# Substitutions in a minibinder against a YolD-like protein

The target, a YolD-like family protein from Priestia: MEQINFILIEALHTNKQVYLTYYKKGQCITEKGFIQFVDFLGNLFVFIDEVFELKNKMRLSELIDVHFT

The starting binder, a helical design of 94 residues: SMSKSDVIEIVEKILSIAKEILEKADDENAEHAERFIELLKNLLDKLEDAEEDEFSEKELKKLAKRVVKKFRAFLKKLEIEDPAIEEFLEKILN

Predicted structure:
Amino acid sequence: MEQINFILIEALHTNKQVYLTYYKKGQCITEKGFIQFVDFLGNLFVFIDEVFELKNKMRLSELIDVHFT
Amino acid sequence: SMSKSDVIEIVEKILSIAKEILEKADDENAEHAERFIELLKNLLDKLEDAEEDEFSEKELKKLAKRVVKKFRAFLKKLEIEDPAIEEFLEKILN
């Protein structure tokens, strides 16, 4: 948990690309992209995917893993 | 003007074409087509789950252009040149 939070904050501030893995509808999904916003108290972050540049609002509780490319 | 349903329709049509390409693809092209199809399916799922007001008209127009750009890159990688597909894509951008 703390390692994931540290990487989210670093990615947000550096604009470096990450691999993000999360649950959606019973599936584990991995995408590349960028962290635009993080709110730990609100259980929310915003991820911009690399392929379509689509804004994704997601809950931190759905996040499984994040690491720099 | 561009609505979320307009973008969904565009992506669904492109997905249908990509599936037809997959049916006729050799092993290498099939791998590329399967990957692109998965990206489109994921995009559709996100659009279908989104609130109607989650994306502005400007954001939706940019998304449509980005989808067309990625589809053209996919076609180029597979060395596919089809005037009917290109005519369809030009209508989307206008």

The site spans strands and loops of the target. It offers hydrophobic V51, F52 and L54 alongside charged K24, K25, E31, E53 and K55. The binder meets it with helices 2 and 3 and the loop between them.

All structures and outcomes here are model predictions, not experimental results. Each design is built from the best so far, called the incumbent, and compared with it.

## L43->F

Q: Binder L43, in helix 2, rests against target F52. What does L43->F do?

A: It is predicted to bind far worse. The ring touches target F52 and L54, but hydrogen bonds to target E31 and N56 and a salt bridge to target K55 disappear. The extra bulk may shift the surrounding interface.

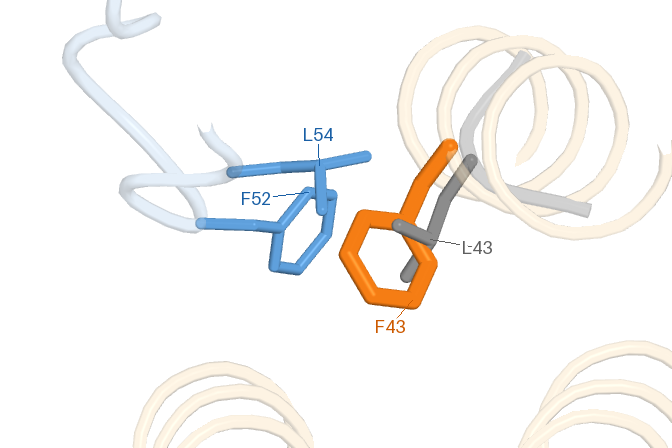
L43->F, with the old side chain gray, the new one orange, and target F52 and L54 blue. Only one of the repeated predictions is pictured each time, with dashes for its possible hydrogen bonds; some don't hold up in repeat predictions, and the text doesn't count them.

## L63->I

Q: How does L63->I, a swap of isomers in helix 3, fare?

A: The substitution is computed to be unfavorable. Either side chain touches target L54, which binder L43 now also reaches, so the contacts do not explain the decline.

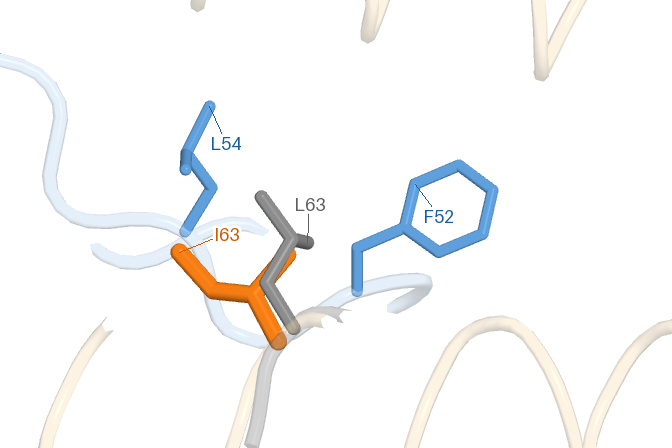
L63->I with target F52 and L54.

## L43->V + L63->M

Q: What if both leucines change, as L43->V + L63->M?

A: The pair is predicted to diminish binding sharply. The leucines cover target F52 and L54, whereas this design cannot be placed reliably on the target. Neither substitution can be blamed alone.

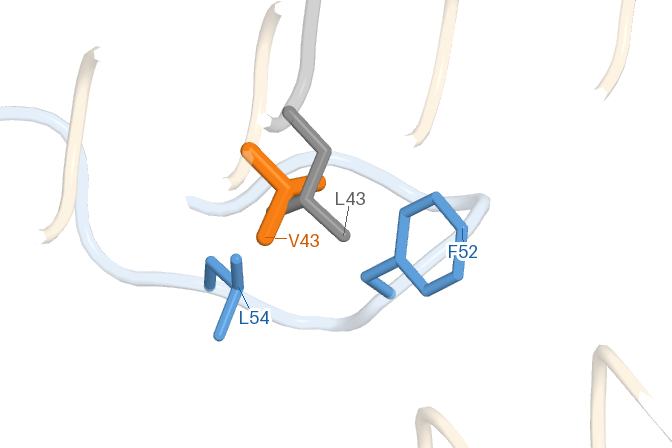
L43->V with target F52 and L54.

## D45->K + F55->M

Q: What follows from D45->K + F55->M, in helix 2 and the loop?

A: This design is predicted to bind much worse. Binder position 45 trades salt bridges with target K24 and K25 for a hydrogen bond to target Q27, while M55 keeps the loop's contact with target L54. Binder N42, E59 and L63 also lose contacts. Charge repulsion is plausible, though the substitutions are not separated.

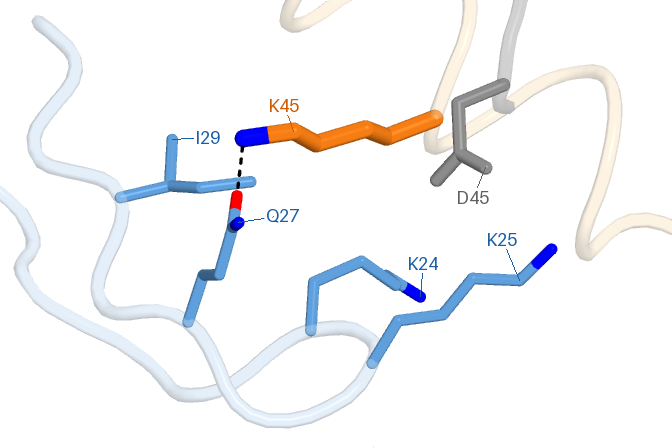
D45->K with target K24, K25, Q27 and I29.

## F55->Y

Q: What does adding a hydroxyl in the loop, F55->Y, do?

A: It is predicted to boost binding, and this design becomes the incumbent. Tyrosine preserves phenylalanine's contact with target L54, adds packing against target K55 and hydrogen-bonds to that residue's backbone. The hydroxyl probably anchors the loop to the target strand.

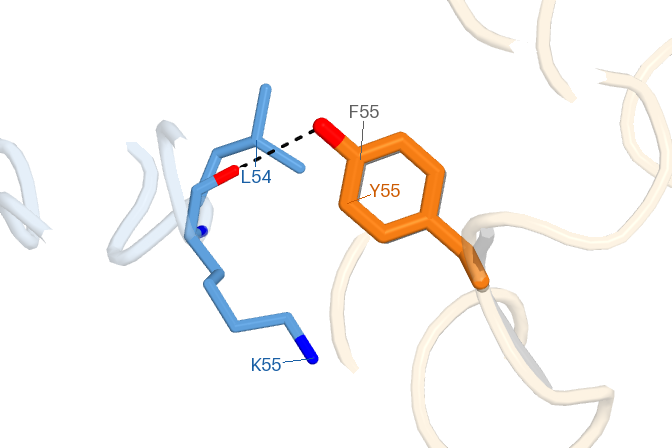
F55->Y with target L54 and K55.

## R35->K + N42->L

Q: With Y55 in place, how does R35->K + N42->L in helix 2 fare?

A: The pair is computed to be favorable, and both substitutions join the incumbent. Binder position 35 has no lasting target contact before or after. Position 42 exchanges a hydrogen bond to target E31 for packing against target I29 and E31, and binder D45 settles against target K24.

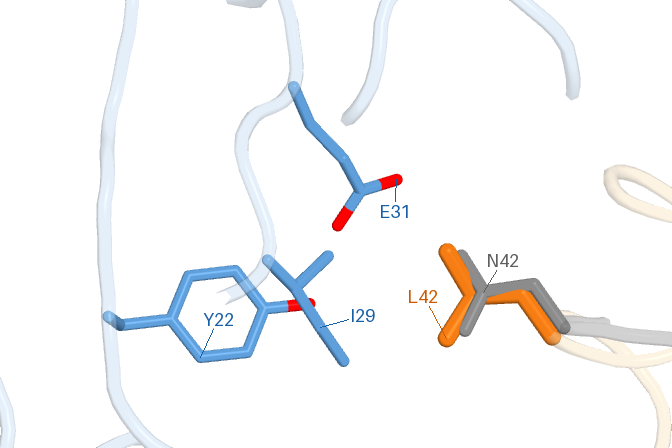
N42->L with target Y22, I29 and E31.

## L42->N

Q: What happens when L42->N restores asparagine while binder K35 stays?

A: The reversal is predicted to bind worse, so L42 remains. The hydrogen bond to target E31 returns, but leucine's packing is lost, as is that of binder D45 against target K24. This isolates a benefit from leucine, suggesting that covering this strand surface is worth more than the hydrogen bond.

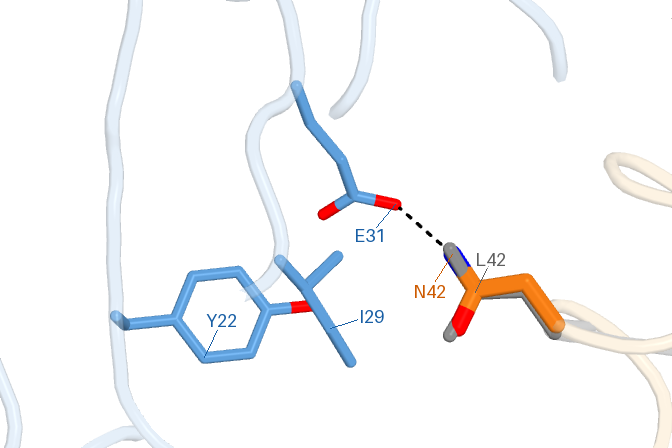
L42->N with target Y22, I29 and E31.

## L43->A + K70->A

Q: What comes of L43->A + K70->A, in helices 2 and 3?

A: Together they are computed to be strongly unfavorable. Both alanines still touch target F52, now joined by binder F36 and L40, but position 70 no longer reaches target V51. Short side chains may cover this hydrophobic loop poorly, though each one's share is unknown.

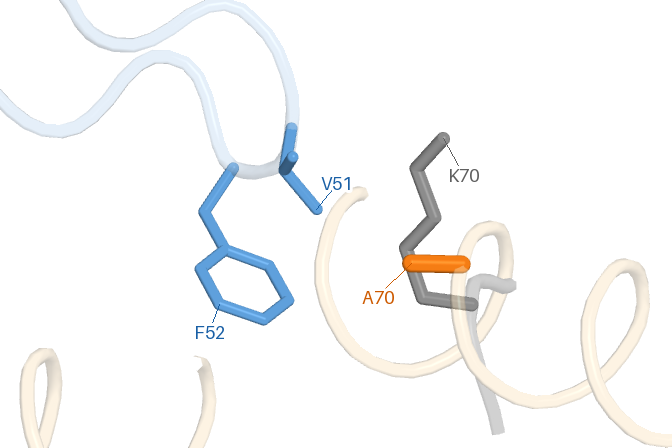
K70->A with target V51 and F52.

## L42->Y

Q: Tyrosine can both pack and hydrogen-bond. How does L42->Y fare?

A: It is predicted to diminish binding greatly. Y42 hydrogen-bonds to target E31 and reaches target D49 and F52, but leaves target I29. Binder D45 loses its packing on target K24 and K25, and binder R66 its bond to the target E50 backbone. The larger ring seems to unsettle its neighbors.

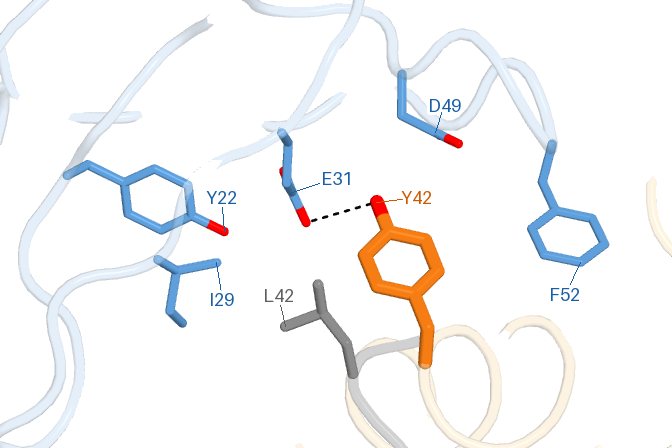
L42->Y with target Y22, I29, E31, D49 and F52.

## K46->S + R66->K

Q: What does K46->S + R66->K, in helices 2 and 3, bring?

A: The result is predicted to bind far worse. S46 retains a hydrogen bond to target N56, but loses the salt bridge to target E31 and packing on target L54 and N56. K66 holds target F52 and E53, but lacks arginine's hydrogen bonds to the target backbone at E50 and V51. Either set of losses could matter.

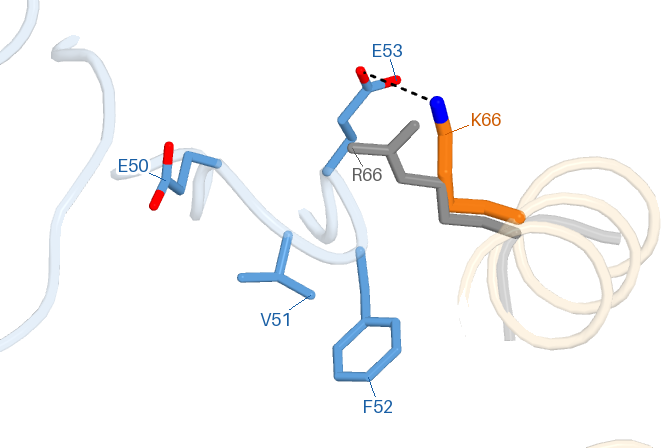
R66->K with target E50, V51, F52 and E53.

## E54->Y + E59->D

Q: How about E54->Y + E59->D, in the binder's loop and helix 3?

A: Predicted binding is about the same, so the incumbent stays. Y54 lies against target K55 and K57, which glutamate only grazes, and D59 keeps the salt bridge to target K55. Binder K46 also pairs with target D49, yet these additions bring no clear gain.

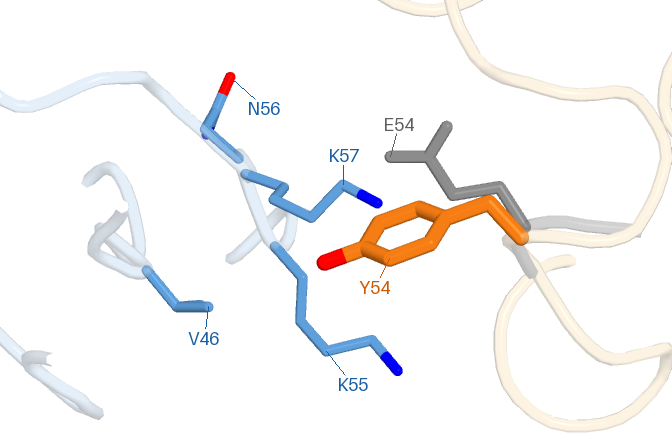
E54->Y with target V46, K55, N56 and K57.

## E59->H

Q: What if E59->H removes that negative charge in helix 3?

A: The substitution is computed to be roughly neutral and is not kept. The salt bridge to target K55 gives way to a hydrogen bond with its backbone and packing on target L54 and K55, perhaps an even trade.

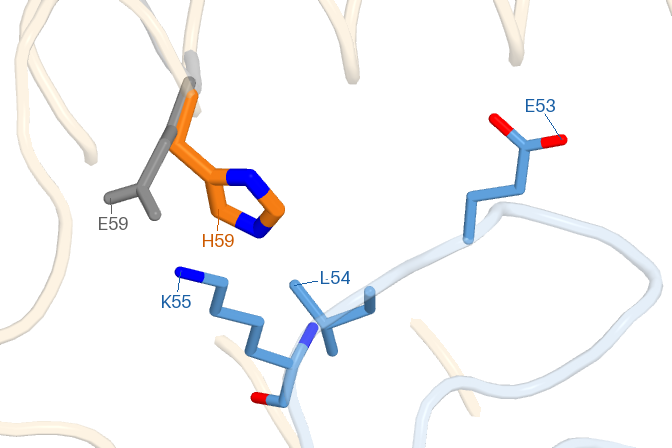
E59->H with target E53, L54 and K55.

## V67->I

Q: What does an extra carbon in helix 3, V67->I, do?

A: It leaves predicted binding essentially unchanged, and valine stays. Both side chains touch target F52, so there appears to be room for either.

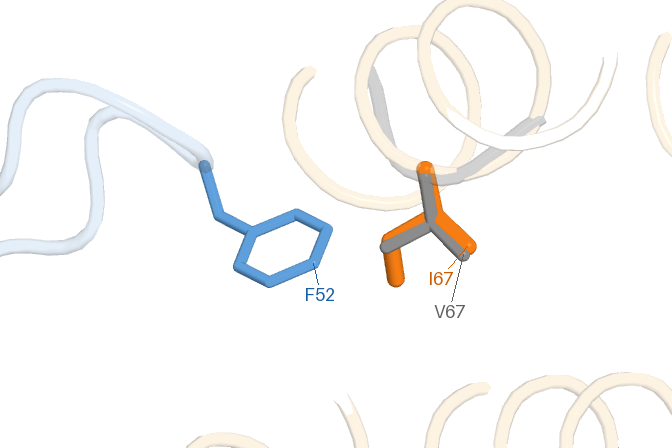
V67->I with target F52.

## L42->Y + D45->A

Q: How does L42->Y + D45->A in helix 2 compare with the incumbent?

A: It is computed to be highly unfavorable. Y42 again leaves target I29 for F52, and A45 gives up aspartate's hold on target K24 and K25. Binder R66 also loses its bonds to the target backbone. Tyrosine alone already causes a large predicted loss, so alanine's cost is unclear.

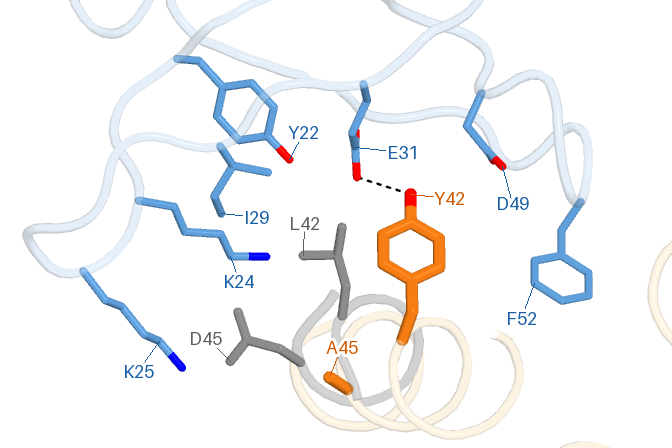
L42->Y + D45->A with target residues including K24, K25, I29, E31 and F52.

## L42->F + L43->K

Q: What happens when adjacent leucines change through L42->F + L43->K?

A: This design is predicted to bind much worse. The leucines contact target I29, E31 and F52, but no dependable bound arrangement emerges for their replacements. A charge beside target F52, a bulky ring at binder position 42, or both may be responsible.

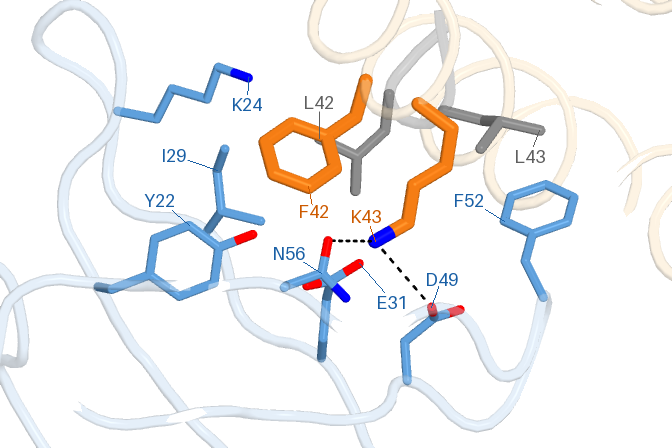
L42->F + L43->K with target residues including I29, E31 and F52.

## A84->E

Q: What does A84->E in helix 4 do?

A: Computed binding hardly moves, and the substitution is not kept. Neither residue makes a persistent contact with the target, which probably explains the indifference.

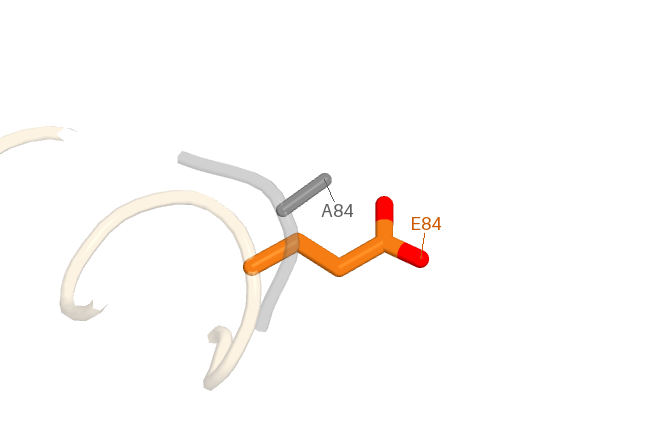
A84->E, with no target residue near enough to be drawn.

## The design with R35->K + N42->L + F55->Y

The best design overall: SMSKSDVIEIVEKILSIAKEILEKADDENAEHAEKFIELLKLLLDKLEDAEEDEYSEKELKKLAKRVVKKFRAFLKKLEIEDPAIEEFLEKILN

It is predicted to bind far better than the start, and its interface is modelled with confidence.

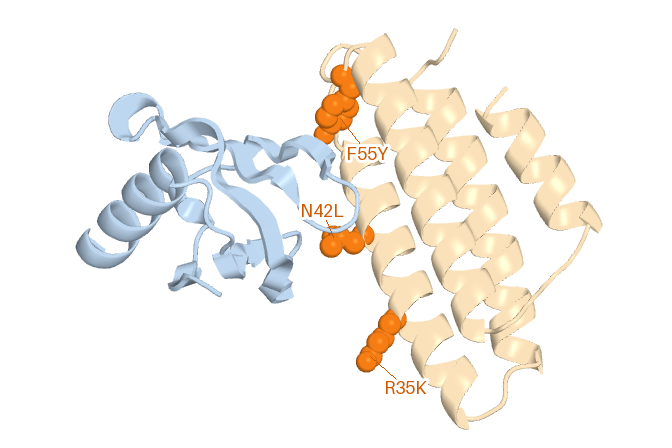
The final complex, with the target pale blue, the binder pale orange, and the side chains from R35->K + N42->L + F55->Y as orange spheres.

## What this target wants

The predictions favor hydrophobic cover for target V51, F52 and L54, supplied by binder L39, L43, L63, V67 and the long side chain of K70. Among the residues tried, leucine does best at binder positions 42, 43 and 63. Tyrosine suits binder position 55, where it combines packing with a hydrogen bond to the target backbone.

Around this patch, the favored design keeps complementary charges. Binder D45 and D49 face target K24 and K25, binder K46 meets target E31, and binder R66 holds target E53 and the nearby backbone. The evidence for these comes from contacts and paired substitutions only. Binder positions 54, 59, 67 and 84 tolerate the changes tried without a predicted gain.

The predictions argue against aromatic rings at binder positions 42 and 43. They also disfavor the combinations that shrink or charge L43, remove the acid at position 45, or shorten K46 and R66.